# Mutating an antibody Fv against an IPExxxVDY family protein

The surface covered by the binder, an antibody Fv, was a patchwork of loops, strands and a little helix on an IPExxxVDY family protein from Hymenobacteraceae, possibly a single domain of it. All structures and outcomes described here were computed, and none was measured.

Target: MKIIKKYLSNKELEPIHQLLGEHVYMVYSERFRVNINLNLFESSCFSLSSKKGFFNFQTSWIDFDDYEYYQLHIEQTDNPKGIKKSEGGFMLPFSTINITPSSAIVKVELFEDKDEEEWNSEGRELITVKYDSSLLFTQQDEKQFLVGVSETIADLTLFIRDRQSIVEHLEPMKKRLEWK

Starting design: VH: EVKLHQSGAELVNPGASVKISCKAPGYTFTGQFIEWVKQRPGHGLEWIGEIQPFFGMTNYNEKFKDKATFTADTSSNTAYMQLSSLTSDDSAVYYCAKLSKDYWGQGTTVTVSS VL: DIELTQSPSSMYASLGERVTITCKASQDIYNSVNWFQQKPGKSPKTLIYHASYLQDGVPSRFSGSGSGQDYSLIISSLEFEDMGIYYCLQGLNDPETFGGGTKLELK

Folding the sequences together gives this model.
């Protein structure tokens, strides 16, 4: 049995430290898909607007001969990312969720997921890949939202204050890091 | 690049208005909140409010909502605060700032004559 | 509004002395507190953010601590250049609010 760890570095996690004590005023994306049965939003990227700029979340599929996983990408920018303009300079359509009133983030928890494969390039062997998958944000009113990777849709999911769906999403995962 | 530059001192009559500018020539602030702070001798510091130009978001301290108005010009990277119906209580140094970073303007002194 | 009560309002201290300035919030502010130093005729400068994180370029003799409603700024060994007025600021809820300030003078 072989265990491979693909965790985010401290440098890659630095944007998360900047969100502590911050309000998120808006979530935006080029387009949201709403899954009303699961009470969640799906997109190729989510961006959070705060006083410290924009926090952009994306995921990419990483495929090696022996294993695969979905890497979470986190970037802090001073300007909105992914909003396109027409030839006339007008912003093209995009989707927003305005958060009013906002509530400050007082805790962030990072969860790992795992993927298991019974084969490698030299023969059958159990290979387990552990990777950072989801971020759970707890707000001062104890409500939560989560940005995470979903293998089922090969995209990001966003859960806003739906405790049941958050618990179900996190159930197969382990908490790896916590900030407060 | 990280310095904020404010317009110069103002000497104004009671009841008038004044507009203070705040420019970041080496810093793109359209997606950032720019915050405004008042300082009177003996009264410390007071947060007036903030503006985020890109989405047009503003937050005002209720104490100042009928006194201050925030605007911005994203093409010139300039934020503005207008103070209206000036009284002697409005005589102060006004700062623009990015309080989450160490970015403060040099201050603008407003003096309301008697 | 969240009130911040700074103590003391003024103080005298000797070079090399350990100085502690306190900031008490009217409610839990979850470490959402910044500390600023202002010298005469100058703009404020950030020393500490999020209760305990040292701003880049700030001497290591400055530190912050606390939780809940009670926070402190500590100067481990006072230097001449540390004279000025110190302010705390809560950024948890709007309106953001400052403490009343602490004037630090050489004894």
């Amino acid at each position: 049995m072989k265990i491979i760890k693909k965790y985010l570095s401290n440098k890659e996690l630095e944007p998360i430290h900047q969100l502590l004590g911050e309000h998120v005023y808006m979530v935006y994306s080029e387009r949201f898909r709403v899954n009303i049965n699961l009470n969640l939003f799906e997109s190729s990227c989510f961006s959070l607007s705060s006083k410290k700029g924009f926090f952009n979340f994306q995921t990419s599929w990483i495929d090696f001969d022996d294993y695969e996983y979905y890497q979470l990408h986190i970037e802090q920018t001073d300007n909105p990312k992914g909003i396109k303009k027409s030839e006339g300079g007008f912003m093209l359509p995009f989707s927003t969720i305005n958060i009013t009133p906002s509530s400050a983030i007082v805790k962030v928890e990072l969860f790992e997921d795992k993927d298991e494969e019974e084969w490698n390039s030299e023969g059958r062997e159990l290979i387990t890949v552990k990777y950072d998958s989801s971020l759970l944000f707890t707000q001062q009113d104890e409500k939560q939202f989560l940005v995470g990777v979903s293998e089922t849709i090969a995209d990001l999911t966003l859960f806003i204050r739906d405790r049941q769906s958050i618990v179900e999403h996190l159930e197969p995962m382990k908490k790896r890091l916590e900030w407060k | 690049e990280v310095k904020l530059h404010q317009s110069g001192a103002e000497l104004v009559n009671p009841g008038a208005s004044v507009k203070i500018s705040c420019k970041a020539p080496g810093y793109t602030f359209t997606g950032q909140f720019i915050e405004w702070v008042k300082q009177r001798p003996g009264h410390g510091l007071e947060w007036i409010g903030e503006i985020q130009p890109f989405f047009g978001m503003t937050n005002y301290n209720e104490k100042f909502k009928d006194k201050a108005t925030f605007t911005a010009d994203t093409s010139s990277n300039t934020a503005y605060m207008q103070l209206s119906s000036l009284t002697s209580d409005d005589s102060a140094v006004y700062y623009c700032a990015k309080l989450s970073k160490d970015y403060w303007g040099q201050g603008t002194t407003v003096t309301v004559s008697s | 509004d969240i009130e911040l009560t700074q103590s003391p309002s003024s103080m005298y201290a000797s070079l090399g002395e350990r100085v502690t300035i306190t900031c008490k919030a009217s409610q839990d502010i979850y470490n959402s507190v910044n500390w600023f130093q202002q010298k005469p005729g100058k703009s404020p400068k950030t020393l500490i953010y999020h209760a305990s994180y040292l701003q880049d370029g700030v001497p290591s003799r400055f530190s912050g601590s606390g939780s809940g409603q009670d926070y402190s700024l500590i100067i481990s060994s006072l230097e001449f250049e540390d004279m000025g007025i110190y302010y705390c600021l809560q950024g948890l809820n709007d309106p953001e609010t400052f403490g009343g300030g602490t004037k630090l003078e050489l004894k």

Residues are numbered sequentially along each chain. In the starting model, heavy-chain E50 and light-chain D94 and E96 formed salt bridges with target K51. Heavy-chain F33, F54 and F55 supplied aromatic packing, while the light chain lay across target L20, H23, V106 and Q140. This design was the first lead, and each mutant was made from, and compared with, the current lead.

## 1. Heavy-chain F33D/F54I and light-chain L92N

Scoring of heavy-chain F33D/F54I with light-chain L92N placed the mutant far below the current lead in predicted binding. Heavy-chain F33 had rested against target Y25, S50 and K51, and heavy-chain F54 against P80, I83 and M91. Light-chain L92 had met target A104 and Q140, its backbone hydrogen-bonding to H23. The mutant could not be placed reliably, so the loss of nonpolar surface was only a plausible cause.

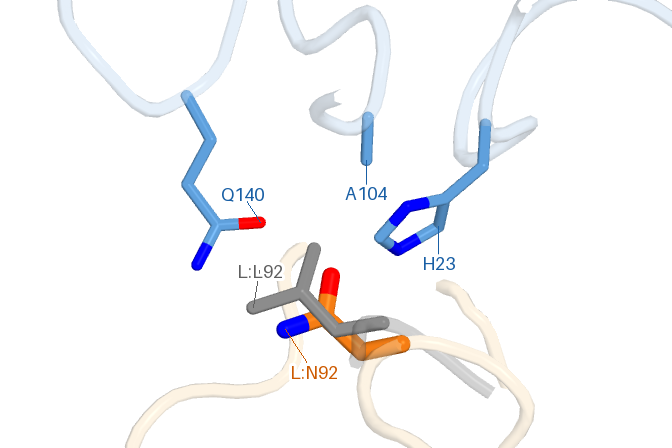
Light-chain L92N beside target H23, A104 and Q140, with the old side chain gray, the new one orange and target residues blue. Only one of the repeated predictions is pictured each time, with dashes for its possible hydrogen bonds; the discussion ignores those that don't recur across predictions.

## 2. Heavy-chain Q32R and light-chain N93T

When heavy-chain Q32R and light-chain N93T were introduced, the prediction was looser binding. In CDR-H1, Q32 had hydrogen-bonded to target D78, whereas light-chain N93 only grazed target H23 and Q140. Arginine might pair with D78 but would also bring positive charge near target K51 and K52. No dependable model emerged to settle the matter.

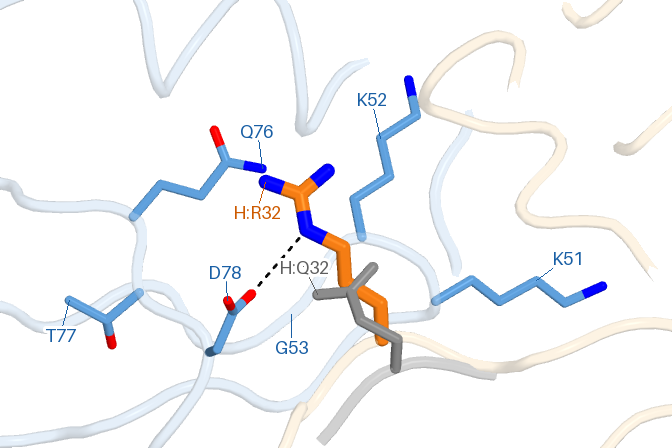
Heavy-chain Q32R near target K51, K52 and D78.

## 3. Heavy-chain F33K and light-chain H50Q/E96Q

Owing to heavy-chain F33K and light-chain H50Q/E96Q, the modelled interaction was severely undermined. Light-chain H50 had leaned on target L20, and light-chain E96 had paired with target K51. Removing that acid while placing a lysine beside K51 probably made the site less hospitable, although the new geometry was unresolved.

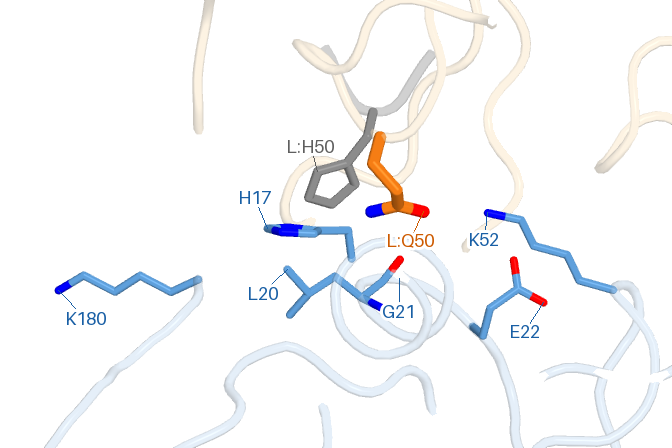
Light-chain H50Q with target L20, G21, E22 and K180.

## 4. Light-chain L92N/D94L

In silico, light-chain L92N/D94L sharply lowered the expected affinity, and no trustworthy pose was found. Both positions lay in CDR-L3. Leucine could not reproduce the salt bridge from D94 to target K51, and asparagine offered target A104 and Q140 less nonpolar surface. Either change could have contributed.

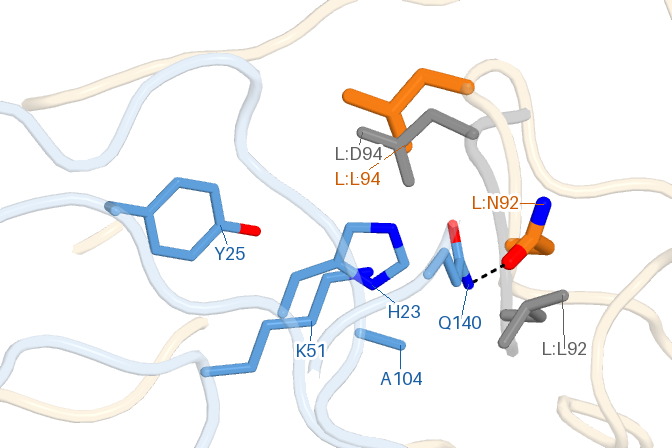
Light-chain L92N/D94L with target H23, K51, A104 and Q140.

## 5. Light-chain Y49Q/L92Y/D94E

Introducing light-chain Y49Q/L92Y/D94E was predicted to lower binding greatly. The framework residue Y49 had only brushed target Q18. Glutamate retained the charge facing target K51 but lengthened its reach, and tyrosine added bulk beside target A104 and Q140. A poorer fit was conceivable, but the placement was too uncertain to show it.

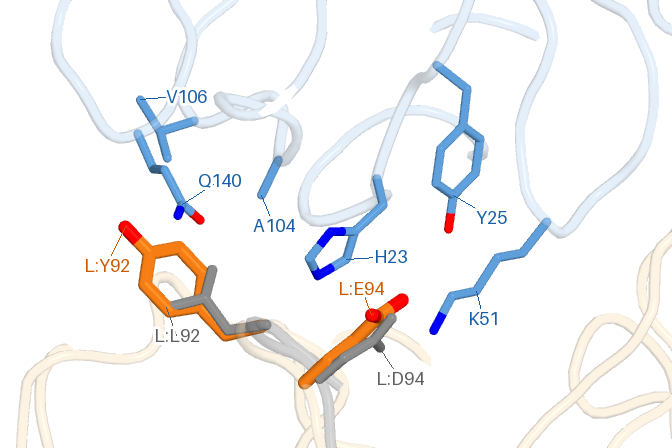
Light-chain L92Y/D94E with target H23, K51, A104 and Q140.

## 6. Heavy-chain G31R/S100Y

After heavy-chain G31R/S100Y, the binder was expected to bind more loosely. G31 had lain close to target F54, D78 and N79, and S100, in CDR-H3, against target K52. Two small residues became large ones, which suggested crowding, though no reliable structure confirmed it.

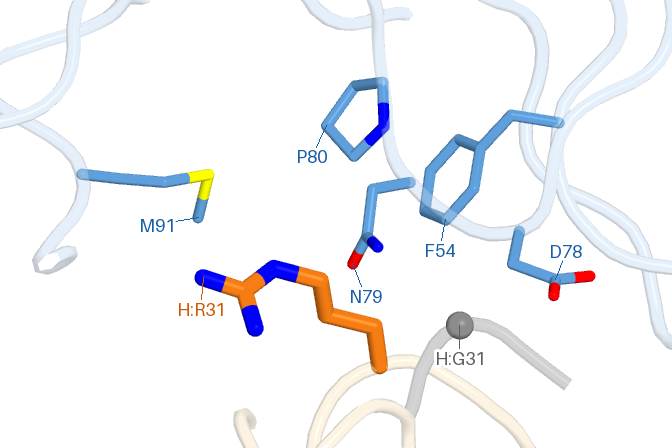
Heavy-chain G31R near target F54, D78 and N79.

## 7. Heavy-chain E50K/F55Y

Scoring put heavy-chain E50K/F55Y far below the current lead in predicted affinity. In CDR-H2, E50K turned a partner of target K51 into a like charge. F55Y added a hydroxyl to a ring that had nestled among target M26, Y28, F54, I83 and F94. Both changes seemed chemically unfavorable, but their effects could not be separated, and the pose remained undetermined.

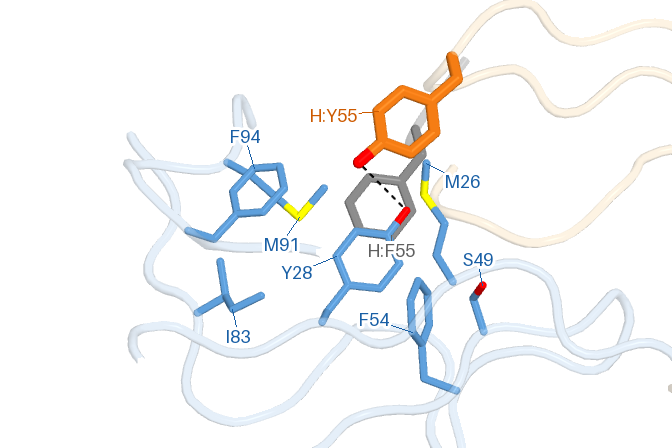
Heavy-chain F55Y among target M26, Y28, F54, I83 and F94.

## 8. Heavy-chain F33W and light-chain N93V

With heavy-chain F33W and light-chain N93V introduced, the calculations pointed to much looser binding. Tryptophan kept an aromatic ring at the position facing target Y25, S50 and K51, and valine replaced a residue at the fringe of the interface. The old contacts did not explain the decline, and no credible new ones were obtained.

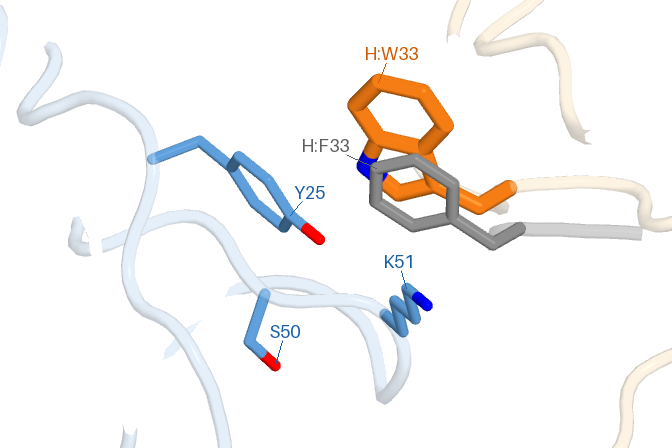
Heavy-chain F33W beside target Y25, S50 and K51.

## 9. Heavy-chain L99G/K101F

As a result of heavy-chain L99G/K101F, the predicted interaction was reinforced, and this mutant became the current lead. G99 lightly touched target K51 and K52, where leucine had made no stable contact. F101 gave up the salt bridge to target D78 and found no lasting partner.

The new contacts arose elsewhere: heavy-chain D102 paired with target K52, and heavy-chain S100 and Y27 hydrogen-bonded to target E22 and D78, respectively. Light-chain L92 lost its contact with target A104. A more flexible, less positive CDR-H3 may have settled better against the target's lysines.

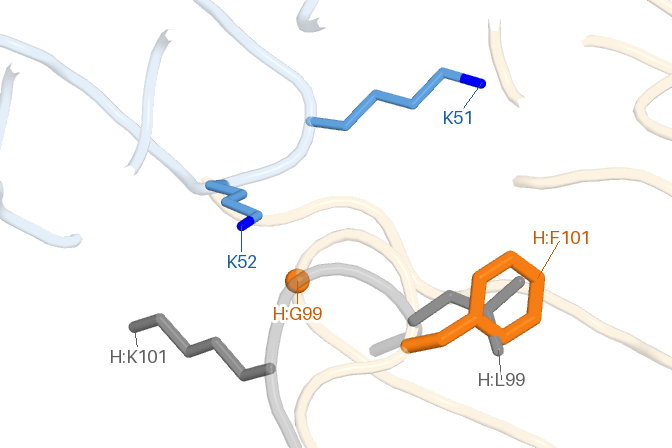
Heavy-chain L99G/K101F near target K51 and K52, with the old binder laid onto the new pose.

## 10. Heavy-chain G31S/F33W

In silico, heavy-chain G31S/F33W reduced the expected affinity substantially. In the current lead, G31 and F33 made backbone-to-backbone hydrogen bonds with target D78 and K51, respectively. Serine may have restricted a conformation open to glycine, but without a convincing model neither mutation could be singled out.

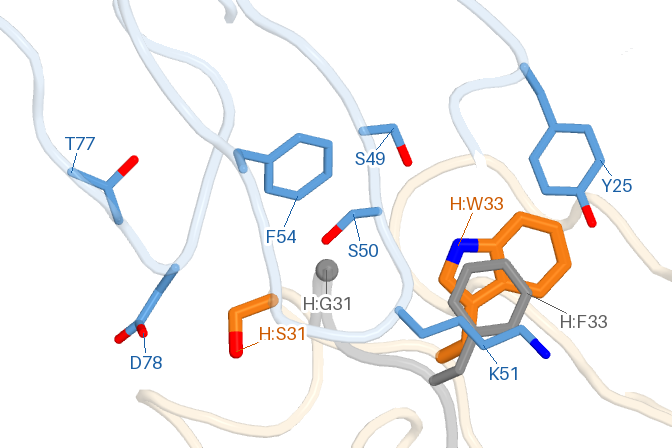
Heavy-chain G31S/F33W with target Y25, S50, K51 and D78.

## 11. Heavy-chain Q32L/Q52M and light-chain L92N

Introducing heavy-chain Q32L/Q52M and light-chain L92N caused a large fall in predicted binding and left the pose uncertain. Heavy-chain Q32 had contacted target K52 and D78, heavy-chain Q52 had skimmed target F54, and light-chain L92 had met target H23 and Q140. Every mutant containing L92N had now fared poorly, which cast suspicion on it, though it was never tested alone.

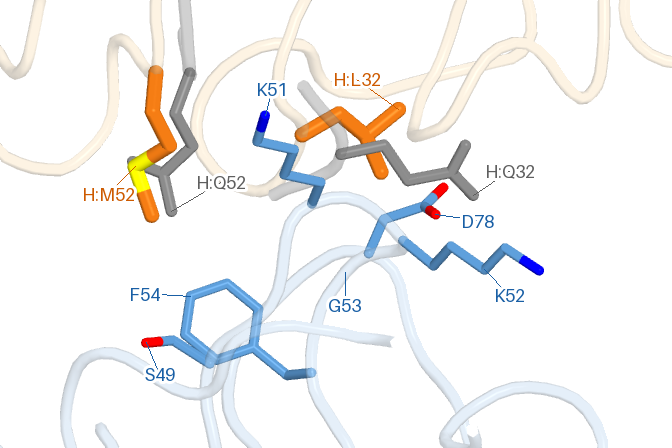
Heavy-chain Q32L/Q52M near target K52, F54 and D78.

## 12. Heavy-chain F33W and light-chain S32N/A51T

After heavy-chain F33W and light-chain S32N/A51T, the binder was predicted to bind more tightly, and it became the current lead. Heavy-chain W33 kept the contacts with target Y25 and K51, including the backbone bond, but not that with S50. Light-chain N32 reached target G21 and hydrogen-bonded to its backbone, which serine had scarcely touched, while light-chain T51 stayed clear of the target. Heavy-chain Y27 lost its bond to target D78, and heavy-chain F54 drew away from target F54 and P80.

The bond to G21 was a plausible source of the gain. Tryptophan was evidently acceptable here, so the earlier declines with F33W probably depended on the accompanying mutations.

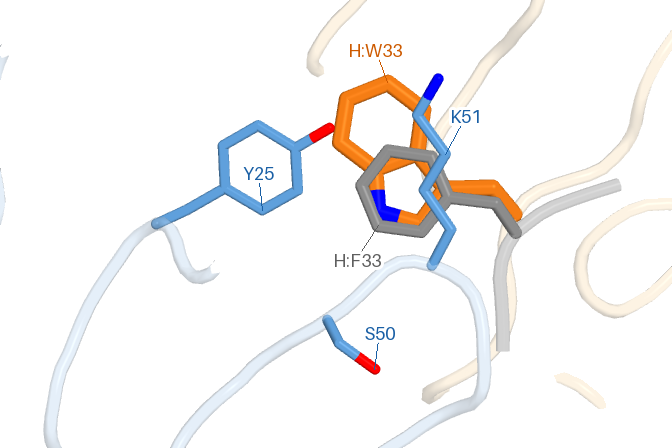
Heavy-chain F33W against target Y25, S50 and K51.

## 13. Heavy-chain Q32L/M57F

Scoring placed heavy-chain Q32L/M57F above the current lead in predicted binding, and both mutations were carried forward. L32 relinquished the contacts with target K52 and D78, and position 57 had no persistent partner before or after. Heavy-chain T28 gained a hydrogen bond to target N79. However, heavy-chain G31 and W33 lost their backbone bonds, and heavy-chain E50 no longer pressed against target K51. These contacts did not readily explain the improvement.

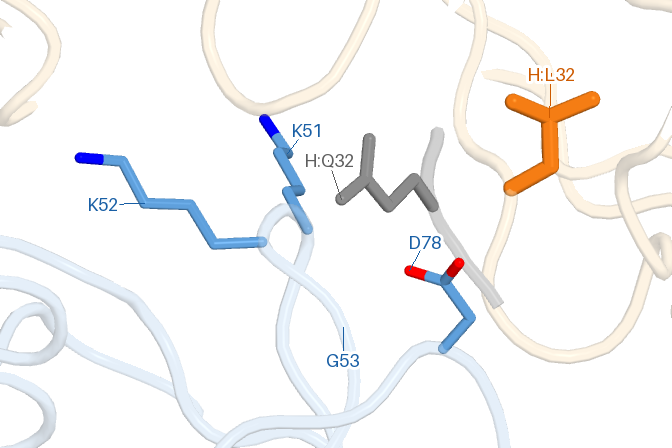
Heavy-chain Q32L near target K52 and D78.

## 14. Heavy-chain W33R/S100A/D102N

When heavy-chain W33R/S100A/D102N was introduced, much looser binding was predicted. R33 still lay against target Y25 and K51, but set a positive charge beside that lysine. A100 stayed against target K52 and exchanged the hydrogen bond to E22 for packing and a backbone bond with K51. N102 lost the salt bridge to target K52.

Elsewhere, heavy-chain L32 met target G53 and light-chain L92 regained its bond to target H23, while light-chain N31 lost one to target K180. Poorer charge complementarity around the two lysines was the likeliest explanation.

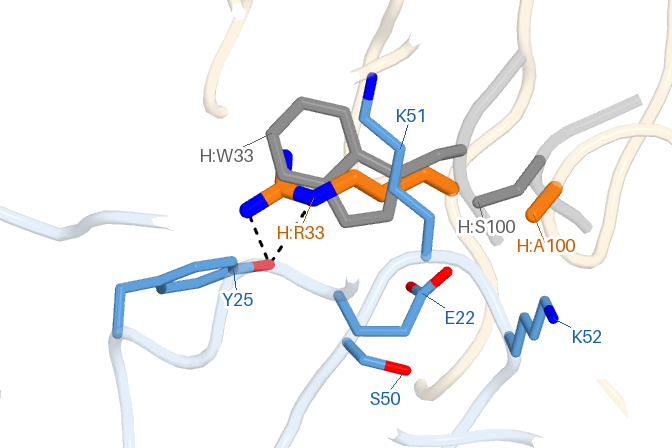
Heavy-chain W33R/S100A with target E22, Y25, K51 and K52.

## 15. Heavy-chain S100G and light-chain Y53F

Under heavy-chain S100G and light-chain Y53F, the modelled interaction was essentially undisturbed, and the current lead was retained. Heavy-chain G100 lost the bond to target E22 and only grazed K51 and K52, while light-chain F53 covered target H17 and L20 as tyrosine had. Heavy-chain E50 regained packing with target K51, heavy-chain F55 left target Y28, and light-chain D56 approached the like-charged target E14. Neither hydroxyl appeared essential, although offsetting effects were possible.

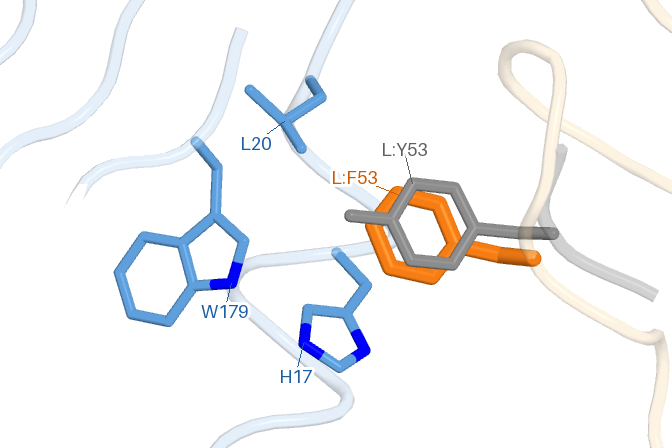
Light-chain Y53F beside target H17, L20 and W179.

## 16. Heavy-chain F55I and light-chain H50I/Y53T

In silico, heavy-chain F55I with light-chain H50I/Y53T lowered the expected affinity steeply, and the complex could not be modelled with confidence. Heavy-chain F55 had contacted target M26 and Y28. In CDR-L2, H50 had lain against target L20 and K180 and hydrogen-bonded to their backbones, while Y53 covered target H17 and L20. Branched side chains probably could not replace these flat rings, and isoleucine had no side-chain group for hydrogen bonding.

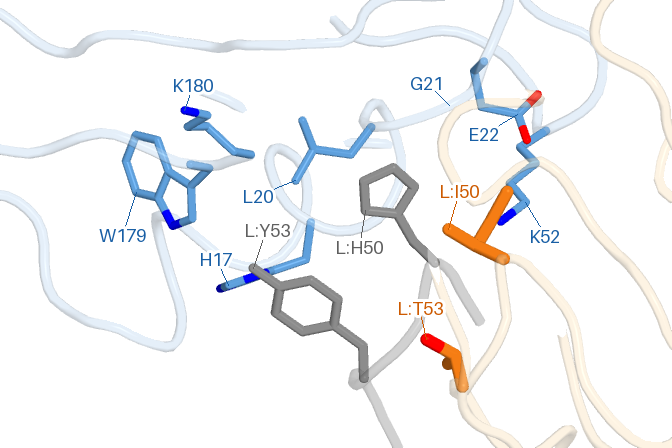
Light-chain H50I/Y53T with target H17, L20 and K180.

## The final design and the target's preferences

The best design was mutant 13, carrying heavy-chain Q32L/F33W/M57F/L99G/K101F and light-chain S32N/A51T. Its predicted binding was far better than that of the starting design, and its interface was modelled with moderate confidence.

Final design: VH: EVKLHQSGAELVNPGASVKISCKAPGYTFTGLWIEWVKQRPGHGLEWIGEIQPFFGFTNYNEKFKDKATFTADTSSNTAYMQLSSLTSDDSAVYYCAKGSFDYWGQGTTVTVSS VL: DIELTQSPSSMYASLGERVTITCKASQDIYNNVNWFQQKPGKSPKTLIYHTSYLQDGVPSRFSGSGSGQDYSLIISSLEFEDMGIYYCLQGLNDPETFGGGTKLELK

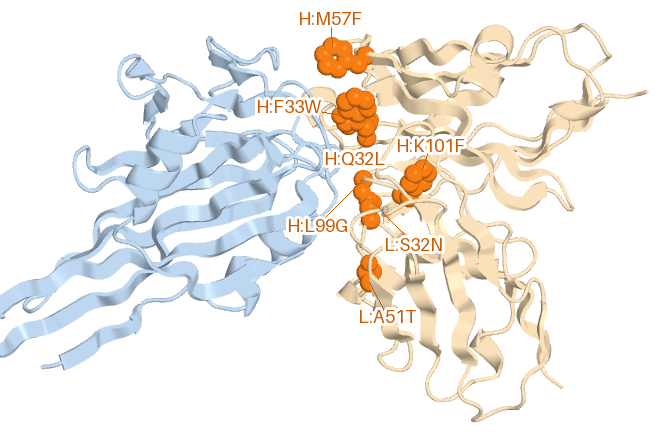
The final complex, with the target pale blue, the binder pale orange and side chains that differ from the start as orange spheres.

Because mutations were always combined, preferences at single positions remained inferences. The predictions favored acids around the target's lysines: heavy-chain E35 and E50 and light-chain E96 at K51, and heavy-chain D102 at K52. They also favored aromatic rings at heavy-chain 33 against target Y25 and K51, heavy-chain 55 against M26 and Y28, and light-chain 53 against H17 and L20. Light-chain Y30, Y49 and L92 extended the packing over target V106, Q18 and Q140.

Polar side chains suited the target's exposed backbone, with light-chain N32 at G21, H50 at L20 and K180, and N31 at K180, while heavy-chain T28 and T30 bonded to target N79. The preferred designs kept glycine at heavy-chain 31 and small residues at heavy-chain 99 and 100. The changes to avoid, on these predictions, were added positive charge or lost acids near target K51 and K52, loss of the contacting rings, and replacement of light-chain L92.